# A nanobody against a Kutzneria helix-turn-helix protein

An aspartate in a loop of this helix-turn-helix protein from Kutzneria takes hydrogen bonds from three consecutive residues of the starting nanobody. All structures and outcomes here are computed predictions, and none has been confirmed by experiment.

Target sequence: MLSFQDKLNAAFDAVRPKGPEGPEYRNTEVAAALGELGVKVTASYIGMLRGGERDNPTVNVVQGLATFFDLDPVYFLTPTTPQAAEKVAGIHRDLMQLAEWRDKGVLAFALRAMLLEQDSGQLAEAAKVLLEQVMELRRTDREPGQP

Starting nanobody: QVQLVESGGGLVQAGGSLRLSCAASGRTFILYGMGWFRQAQGKEREFVATIGWNTGATYYTNSVKGRFTISRDDATNTVYLQMNSLKPEDTAIYYCAAGFGSFLDIFRSPEGVAYWGQGTQVTVSS

A model of the two together, with the target as the first chain:
């Protein structure tokens, strides 16, 4: 069963300020961004959510985190229906898939091929397909069972 | 080698409308938050609007809320800024911007921007 801690850390791991090969956001950066949205939290509180010492943030904090990470807020909620549970699991799988592809270097390879090799049509096309798959996983607000 | 190319600027009467476009060319499939900044003569570049690539969430500076609409077409990797009810104070060079991570990084500062377009002039006459 996915905890709030598991979900939040998956978001930090997948969404990074200097691109997928860069470092994660610092808790201070996320706290500051939420403050600009009118959601007052400390970096320490975010750290407690990530460490599991706190696991029941307010709706405003959930909405702020979801906005910051560009995720459906339902991801951070405890699902009460099978449909909601499948949507949460789907979003989590997408985040984990992005991290796996980063760890295997797929995204870095695709970016380098596209940015460095302008006349390598076949390699550039392969990189384009891989990037499209990554973008589709990130872009879609997929519900279970949708085509 | 991500290049951002703006278009749609021009001269328009106050109260009129313009639609700006920003096409990411060359390497169009990189995950970015995208948005618009503007710079009036003699002023610093200021944030206008941003849009998230995943949910399509949007955020606007207060002076354009209700008049400007940002949108995104991921099939063409193009971002639009529909500007309605234009005022002379909207006169500026409008820059497309793209950044990694959160789409709100563009809002926080120009330093969160990884790529800038060259800009397109919008002039609103009285």
């Amino acid at each position: 069963m996915l905890s709030f801690q598991d979900k939040l850390n998956a978001a930090f791991d997948a969404v990074r300020p200097k691109g997928p090969e860069g470092p994660e956001y610092r808790n201070t950066e996320v706290a500051a961004a939420l403050g600009e949205l009118g959601v007052k939290v400390t970096a320490s509180y975010i750290g407690m959510l990530r460490g599991g010492e706190r696991d029941n943030p307010t709706v405003n904090v959930v909405q702020g985190l979801a906005t910051f990470f560009d995720l459906d807020p339902v991801y951070f909620l405890t699902p009460t229906t099978p449909q909601a549970a499948e949507k949460v699991a789907g979003i989590h799988r997408d985040l984990m898939q992005l991290a796996e592809w980063r760890d295997k270097g797929v995204l870095a390879f695709a970016l380098r091929a596209m940015l460095l090799e302008q006349d390598s049509g076949q390699l550039a096309e392969a990189a384009k397909v891989l990037l499209e798959q990554v973008m589709e996983l990130r872009r879609t607000d997929r519900e279970p069972g949708q085509p | 080698q991500v290049q951002l190319v703006e278009s749609g600027g021009g001269l328009v009467q106050a109260g009129g409308s313009l639609r700006l476009s920003c096409a990411a060319s060359g390497r169009t499939f990189i995950l970015y938050g995208m948005g618009w900044f503007r710079q009036a003569q003699g002023k610093e570049r200021e944030f206008v609007a941003t849009i998230g690539w995943n949910t399509g969430a949007t955020y606007y500076t207060n002076s354009v809320k209700g008049r400007f609409t940002i949108s995104r077409d991921d099939a063409t990797n193009t971002v639009y800024l529909q500007m309605n009810s234009l005022k002379p104070e909207d006169t500026a060079i409008y820059y497309c911007a793209a950044g990694f991570g959160s789409f709100l990084d563009i809002f926080r500062s120009p330093e969160g921007v990884a790529y800038w377009g060259q800009g397109t002039q919008v002039t609103v006459s009285s």

That aspartate is target D70, held by the backbone of binder W53, N54 and T55 in CDR2. The binder's CDR3 lies alongside, against target Y25, F68 and the helix bearing A33, E36 and L37. Each design is made from the working design, the best so far, and compared with it.

## The aspartate and the loops around it

The first design changes G to R at position 52, W to Y at 53 and S to F at 102. The glycine grazes target D70, the tryptophan's backbone bonds to it, and the serine hydrogen-bonds to target Y25 and the F68 backbone. The design underperforms badly in silico. No reliable pose emerges, so crowding at the two small positions is only a guess.

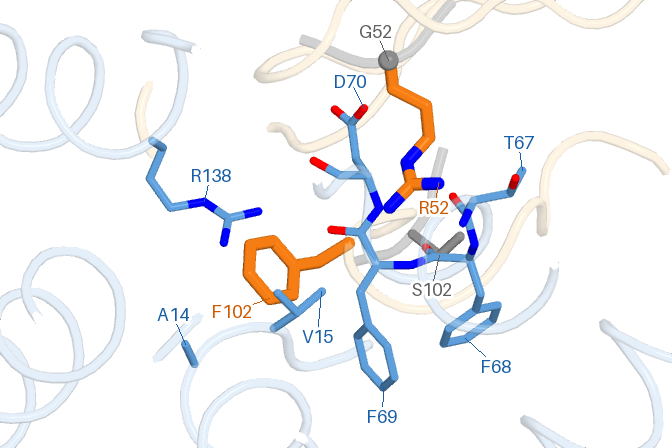
S to F at 102 and G to R at 52 are laid onto the earlier pose near target F68 and D70, with old side chains gray, new ones orange and target residues blue. The close-ups each come from a single predicted structure, whose polar contacts are dashed; the description keeps to bonds found in a majority of the models.

Next come N to Y at position 54, G to V at 101 and F to L at 107. The asparagine bonds to target D70, the glycine pairs backbone to backbone with target R16, and the phenylalanine has no stable partner. These substitutions are predicted to diminish binding greatly. The binder again cannot be placed with confidence; valine may resist a backbone shape that glycine allows.

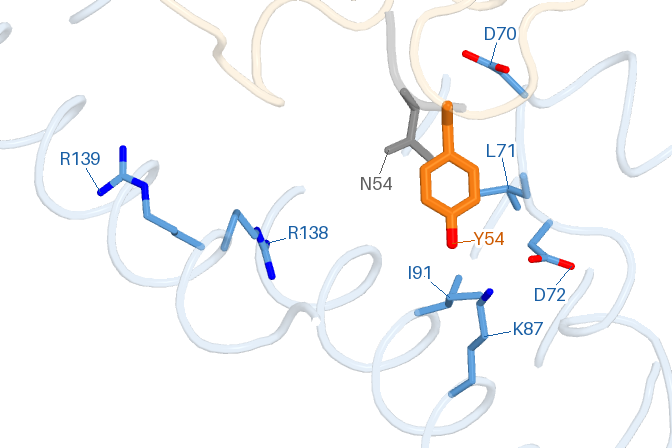
N to Y at 54 is shown with target D70, L71 and D72.

Another design substitutes F to L at position 29, T to R at 55 and Y to F at 59. The phenylalanine makes no lasting contact, the threonine bonds to target D70 and rests on L71, and the tyrosine brushes target E36 and L37. In silico it underperforms by a wide margin, without a trustworthy pose. Losing the threonine hydroxyl, a good partner for a carboxylate, is one plausible cause.

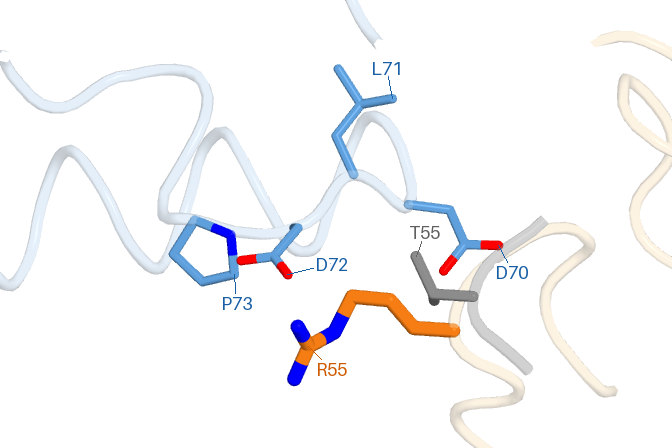
T to R at 55 appears beside target D70 through P73.

## CDR1 and the edge of CDR3

Still on the starting sequence, we have I to L at position 30, Y to R at 32 and F to Y at 103. Only the phenylalanine has steady contacts, with target T67 and D70. This combination is predicted to boost binding and becomes the working design. The pose shifts: binder L30 meets target P20 and W101, binder R32 meets target V15, and binder F29 reaches target L98, while the new tyrosine stays on D70. Burying nonpolar surface under CDR1 probably helps, though no single substitution can be credited.

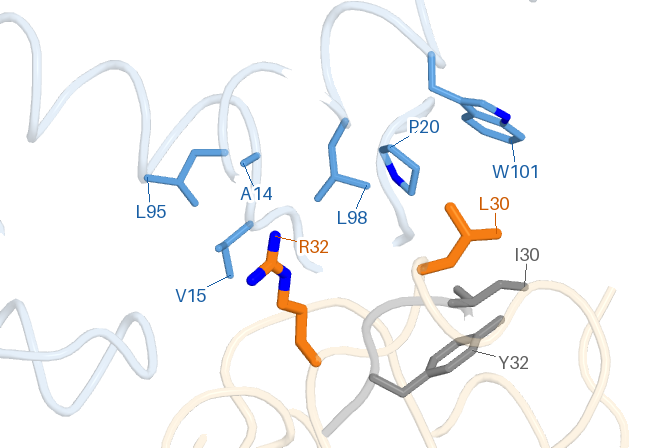
Y to R at 32 and I to L at 30 are shown near target V15, P20 and W101, with the old binder laid onto the new pose.

The following design changes R to L at position 27, which lies against target W101, and Y to N at 103, which lies against target D70. Predicted binding is essentially unchanged, and neither substitution is kept. The leucine finds target A110, L111 and M114, while the asparagine only skims target F68, so a gain and a loss may cancel.

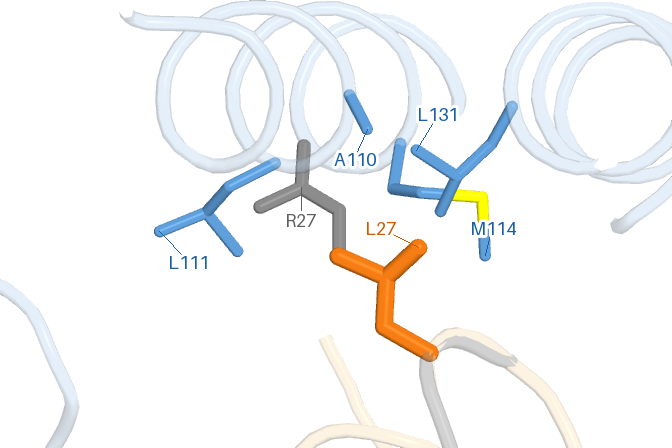
R to L at 27 is shown near target A110, L111 and M114, with the old binder laid onto the new pose.

## CDR3 between loop and helix

Two binder residues without regular target contacts change next: I to L at position 106 and G to L at 112. The design outperforms the working design in silico, and both substitutions carry forward. Position 106 remains out of contact, but binder L112 settles on target P17 and K18, and binder R108 gains packing against target A33 and E36. Leucine suits a proline ring and a lysine's aliphatic stem, which may explain the gain.

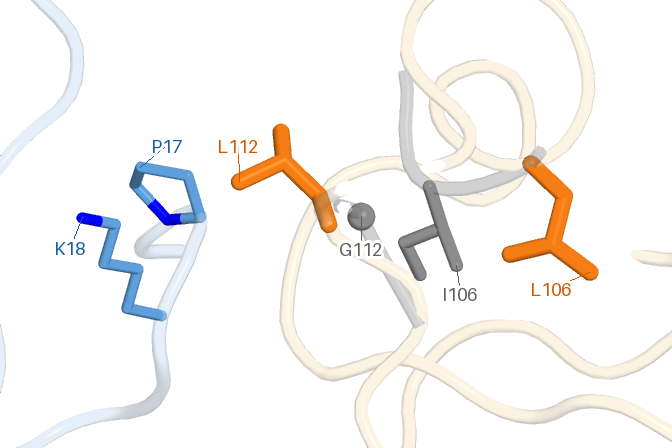
G to L at 112 and I to L at 106 are drawn with target P17 and K18.

Then come L to Y at position 104, which touches target L37, and D to M at 105, which hydrogen-bonds to target Y25. The pair is predicted to diminish binding and is dropped. The tyrosine spreads over target A33, E36 and L37, and the methionine over target A33 and F68. However, the aspartate's hydrogen bond is gone and binder R108 loses its helix packing, perhaps displaced by the larger neighbours.

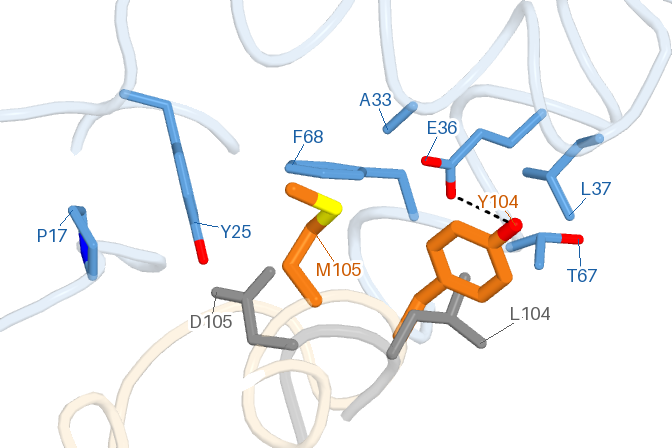
L to Y at 104 and D to M at 105 are shown among target Y25, A33, E36, L37 and F68.

## The rim of the site and CDR2

Now the substitutions are F to W at position 29, which contacts target L98, W101 and R142, and L to I at 112, on target P17 and K18. The design performs about equally in silico, so the working design stands. The tryptophan moves to target E143 and P144, and the isoleucine retains only P17, apparently an even exchange overall.

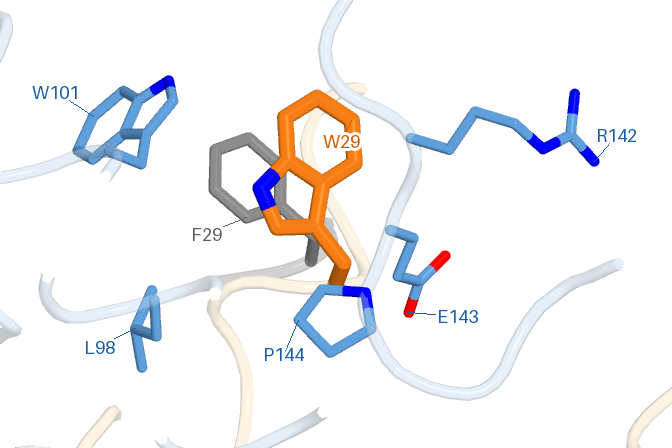
F to W at 29 appears with target L98, W101 and R142 through P144.

The next design combines N to L at position 54, L to S at 104 and L to W at 112. The old residues contact target D70, L37 and the P17–K18 pair, respectively. It underperforms severely in silico. The tryptophan keeps both partners, but position 54 retains only its backbone bond, the serine hardly reaches the target, and binder G101 loses its bond to target R16. Several losses probably add up.

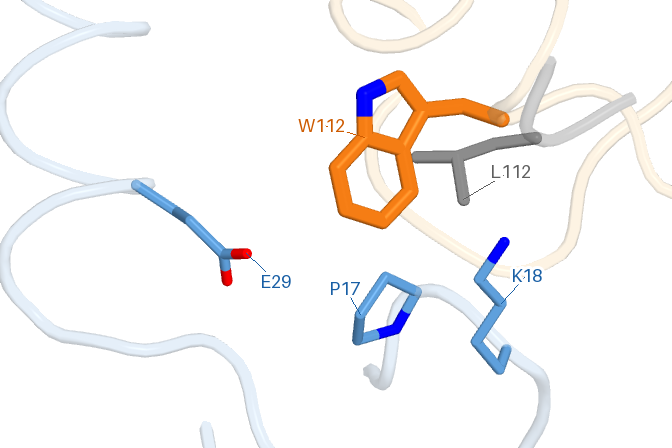
L to W at 112 is drawn with target P17, K18 and E29.

Another set takes L to W at position 30, N to R at 54 and F to E at 100. The leucine sits on target P20 and W101, the asparagine on target D70, and the phenylalanine on target K18 and G19. Together they are predicted to boost binding, and all three enter the working design. Binder W30 covers target P20, L98, W101 and R102. Binder R54 keeps the backbone bond to D70 and adds a salt bridge to target D94, while the glutamate touches only G19. The broader ring and new charge pair are the likeliest contributors.

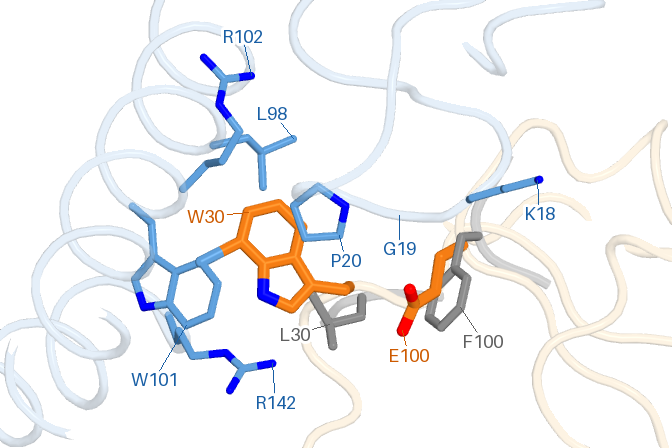
L to W at 30 and F to E at 100 are shown near target K18, G19, P20, L98, W101 and R102.

## The CDR2 turn and the flanking patches

From there we change G to T at position 52, T to Q at 55 and Y to S at 103. All three old residues lie at target D70, and the tyrosine also bonds to the target T67 backbone. The design underperforms heavily in silico. Binder T52 gains a hydrogen bond to D70, but position 55 loses its side-chain bond and the serine has no steady partner. The new bond seems insufficient compensation.

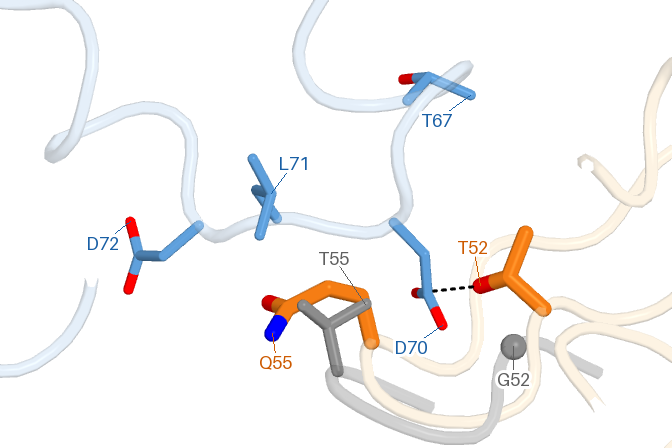
T to Q at 55 and G to T at 52 appear with target T67, D70, L71 and D72.

Next are W to G at position 30, T to Y at 55 and R to Y at 108. These replace the ring on target W101, a hydroxyl bonded to target D70 and the salt bridge to target E36. The set is predicted to diminish binding sharply. Binder Y55 extends along target D70 through P73, CDR2 gains backbone bonds, and binder Y108 bonds to the E36 backbone, but the glycine scarcely meets target P20. The lost packing and polar pairings presumably outweigh those additions.

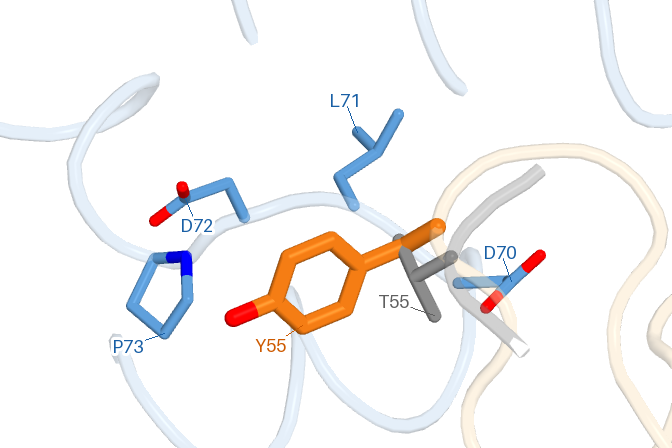
T to Y at 55 is shown beside target D70, L71, D72 and P73.

A further design makes R to S at position 32, G to N at 56 and D to T at 105. The arginine leans on target L98, the glycine grazes target D70, and the aspartate bonds to target Y25. In silico, it greatly underperforms the working design. The serine and asparagine only brush D70, and the threonine keeps the Y25 bond without the packing. Binder R54 also leaves target D94 for the backbone of F69 and D70, suggesting an indirect cost.

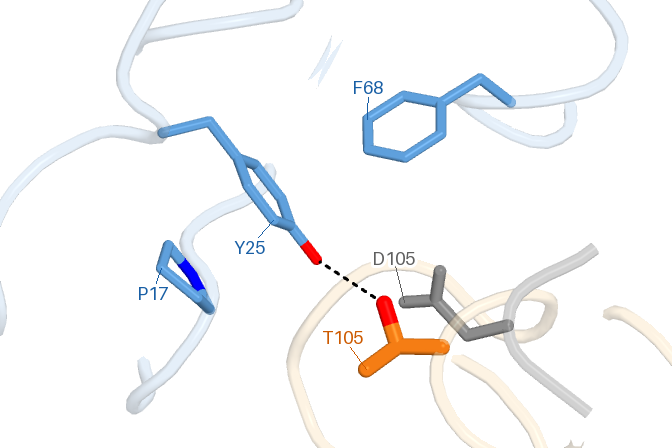
D to T at 105 is drawn with target P17, Y25 and F68.

Then come W to V at position 30, on the patch around target W101, and L to W at 104, among target L37, T67 and F68. This pair is predicted to diminish binding substantially. The valine reaches only target P20; the new tryptophan bonds to target E36 and keeps L37 but leaves T67 and F68. One side chain looks too small for its place, the other too large.

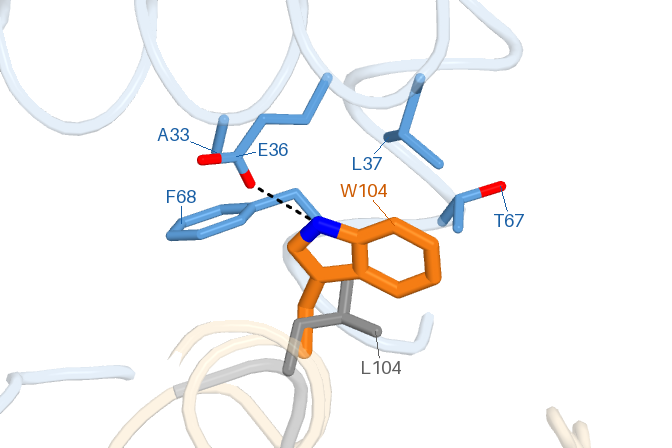
L to W at 104 appears among target E36, L37, T67 and F68.

Tyrosines replace two lightly touching residues in another design: G to Y at position 52, by target D70, and F to Y at 107, by target E36. The result underperforms markedly in silico, with no dependable pose to explain the large drop. Limited room at 52 would fit all three replacements tried there.

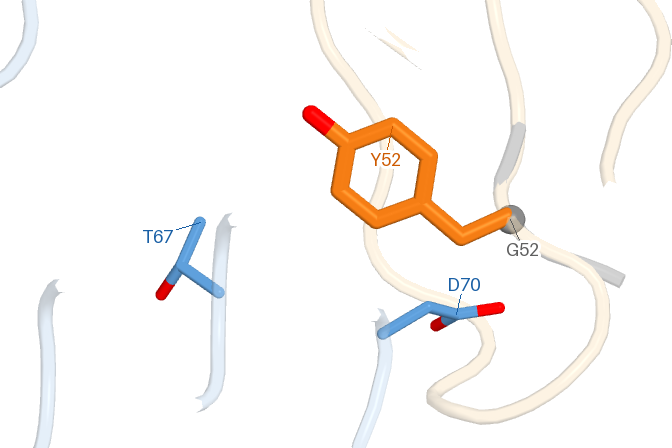
G to Y at 52 is laid onto the earlier pose near target T67 and D70.

## The whole interface

The best design is the one that introduces binder W30, R54 and E100, while inheriting R32, Y103, L106 and L112. It far outperforms the start in silico, and its interface is modelled with confidence.

Final sequence: QVQLVESGGGLVQAGGSLRLSCAASGRTFWLRGMGWFRQAQGKEREFVATIGWRTGATYYTNSVKGRFTISRDDATNTVYLQMNSLKPEDTAIYYCAAGEGSYLDLFRSPELVAYWGQGTQVTVSS

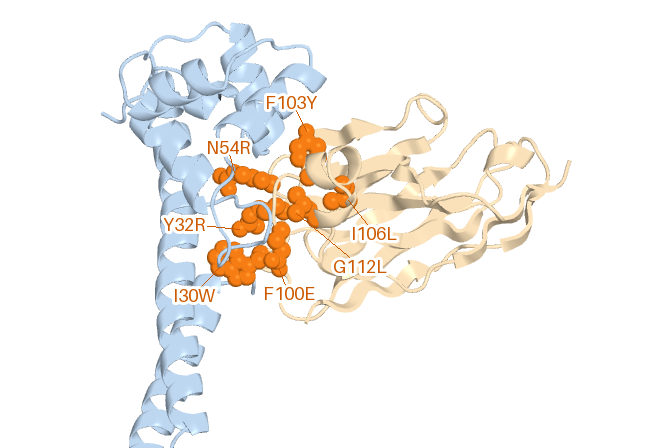
The final complex shows the target in pale blue, the binder in pale orange and side chains that differ from the start as orange spheres.

The predictions favor a binder that holds target D70 with the backbone of positions 53 to 55, keeping glycine at 52 and threonine at 55, while arginine at 54 reaches target D94. In CDR1 they favor aromatics at 29 and 30, especially tryptophan at 30, over target L98 and W101. In CDR3 they favor serine at 102 and aspartate at 105 by target Y25, leucine at 104 against target L37, arginine at 108 opposite target E36, and an aliphatic residue at 112 beside target P17 and K18.

The changes to avoid are enlarging binder positions 52 or 55, shrinking 30, and making 104 either aromatic or small and polar. Because every design changes several residues at once, each of these preferences remains an inference.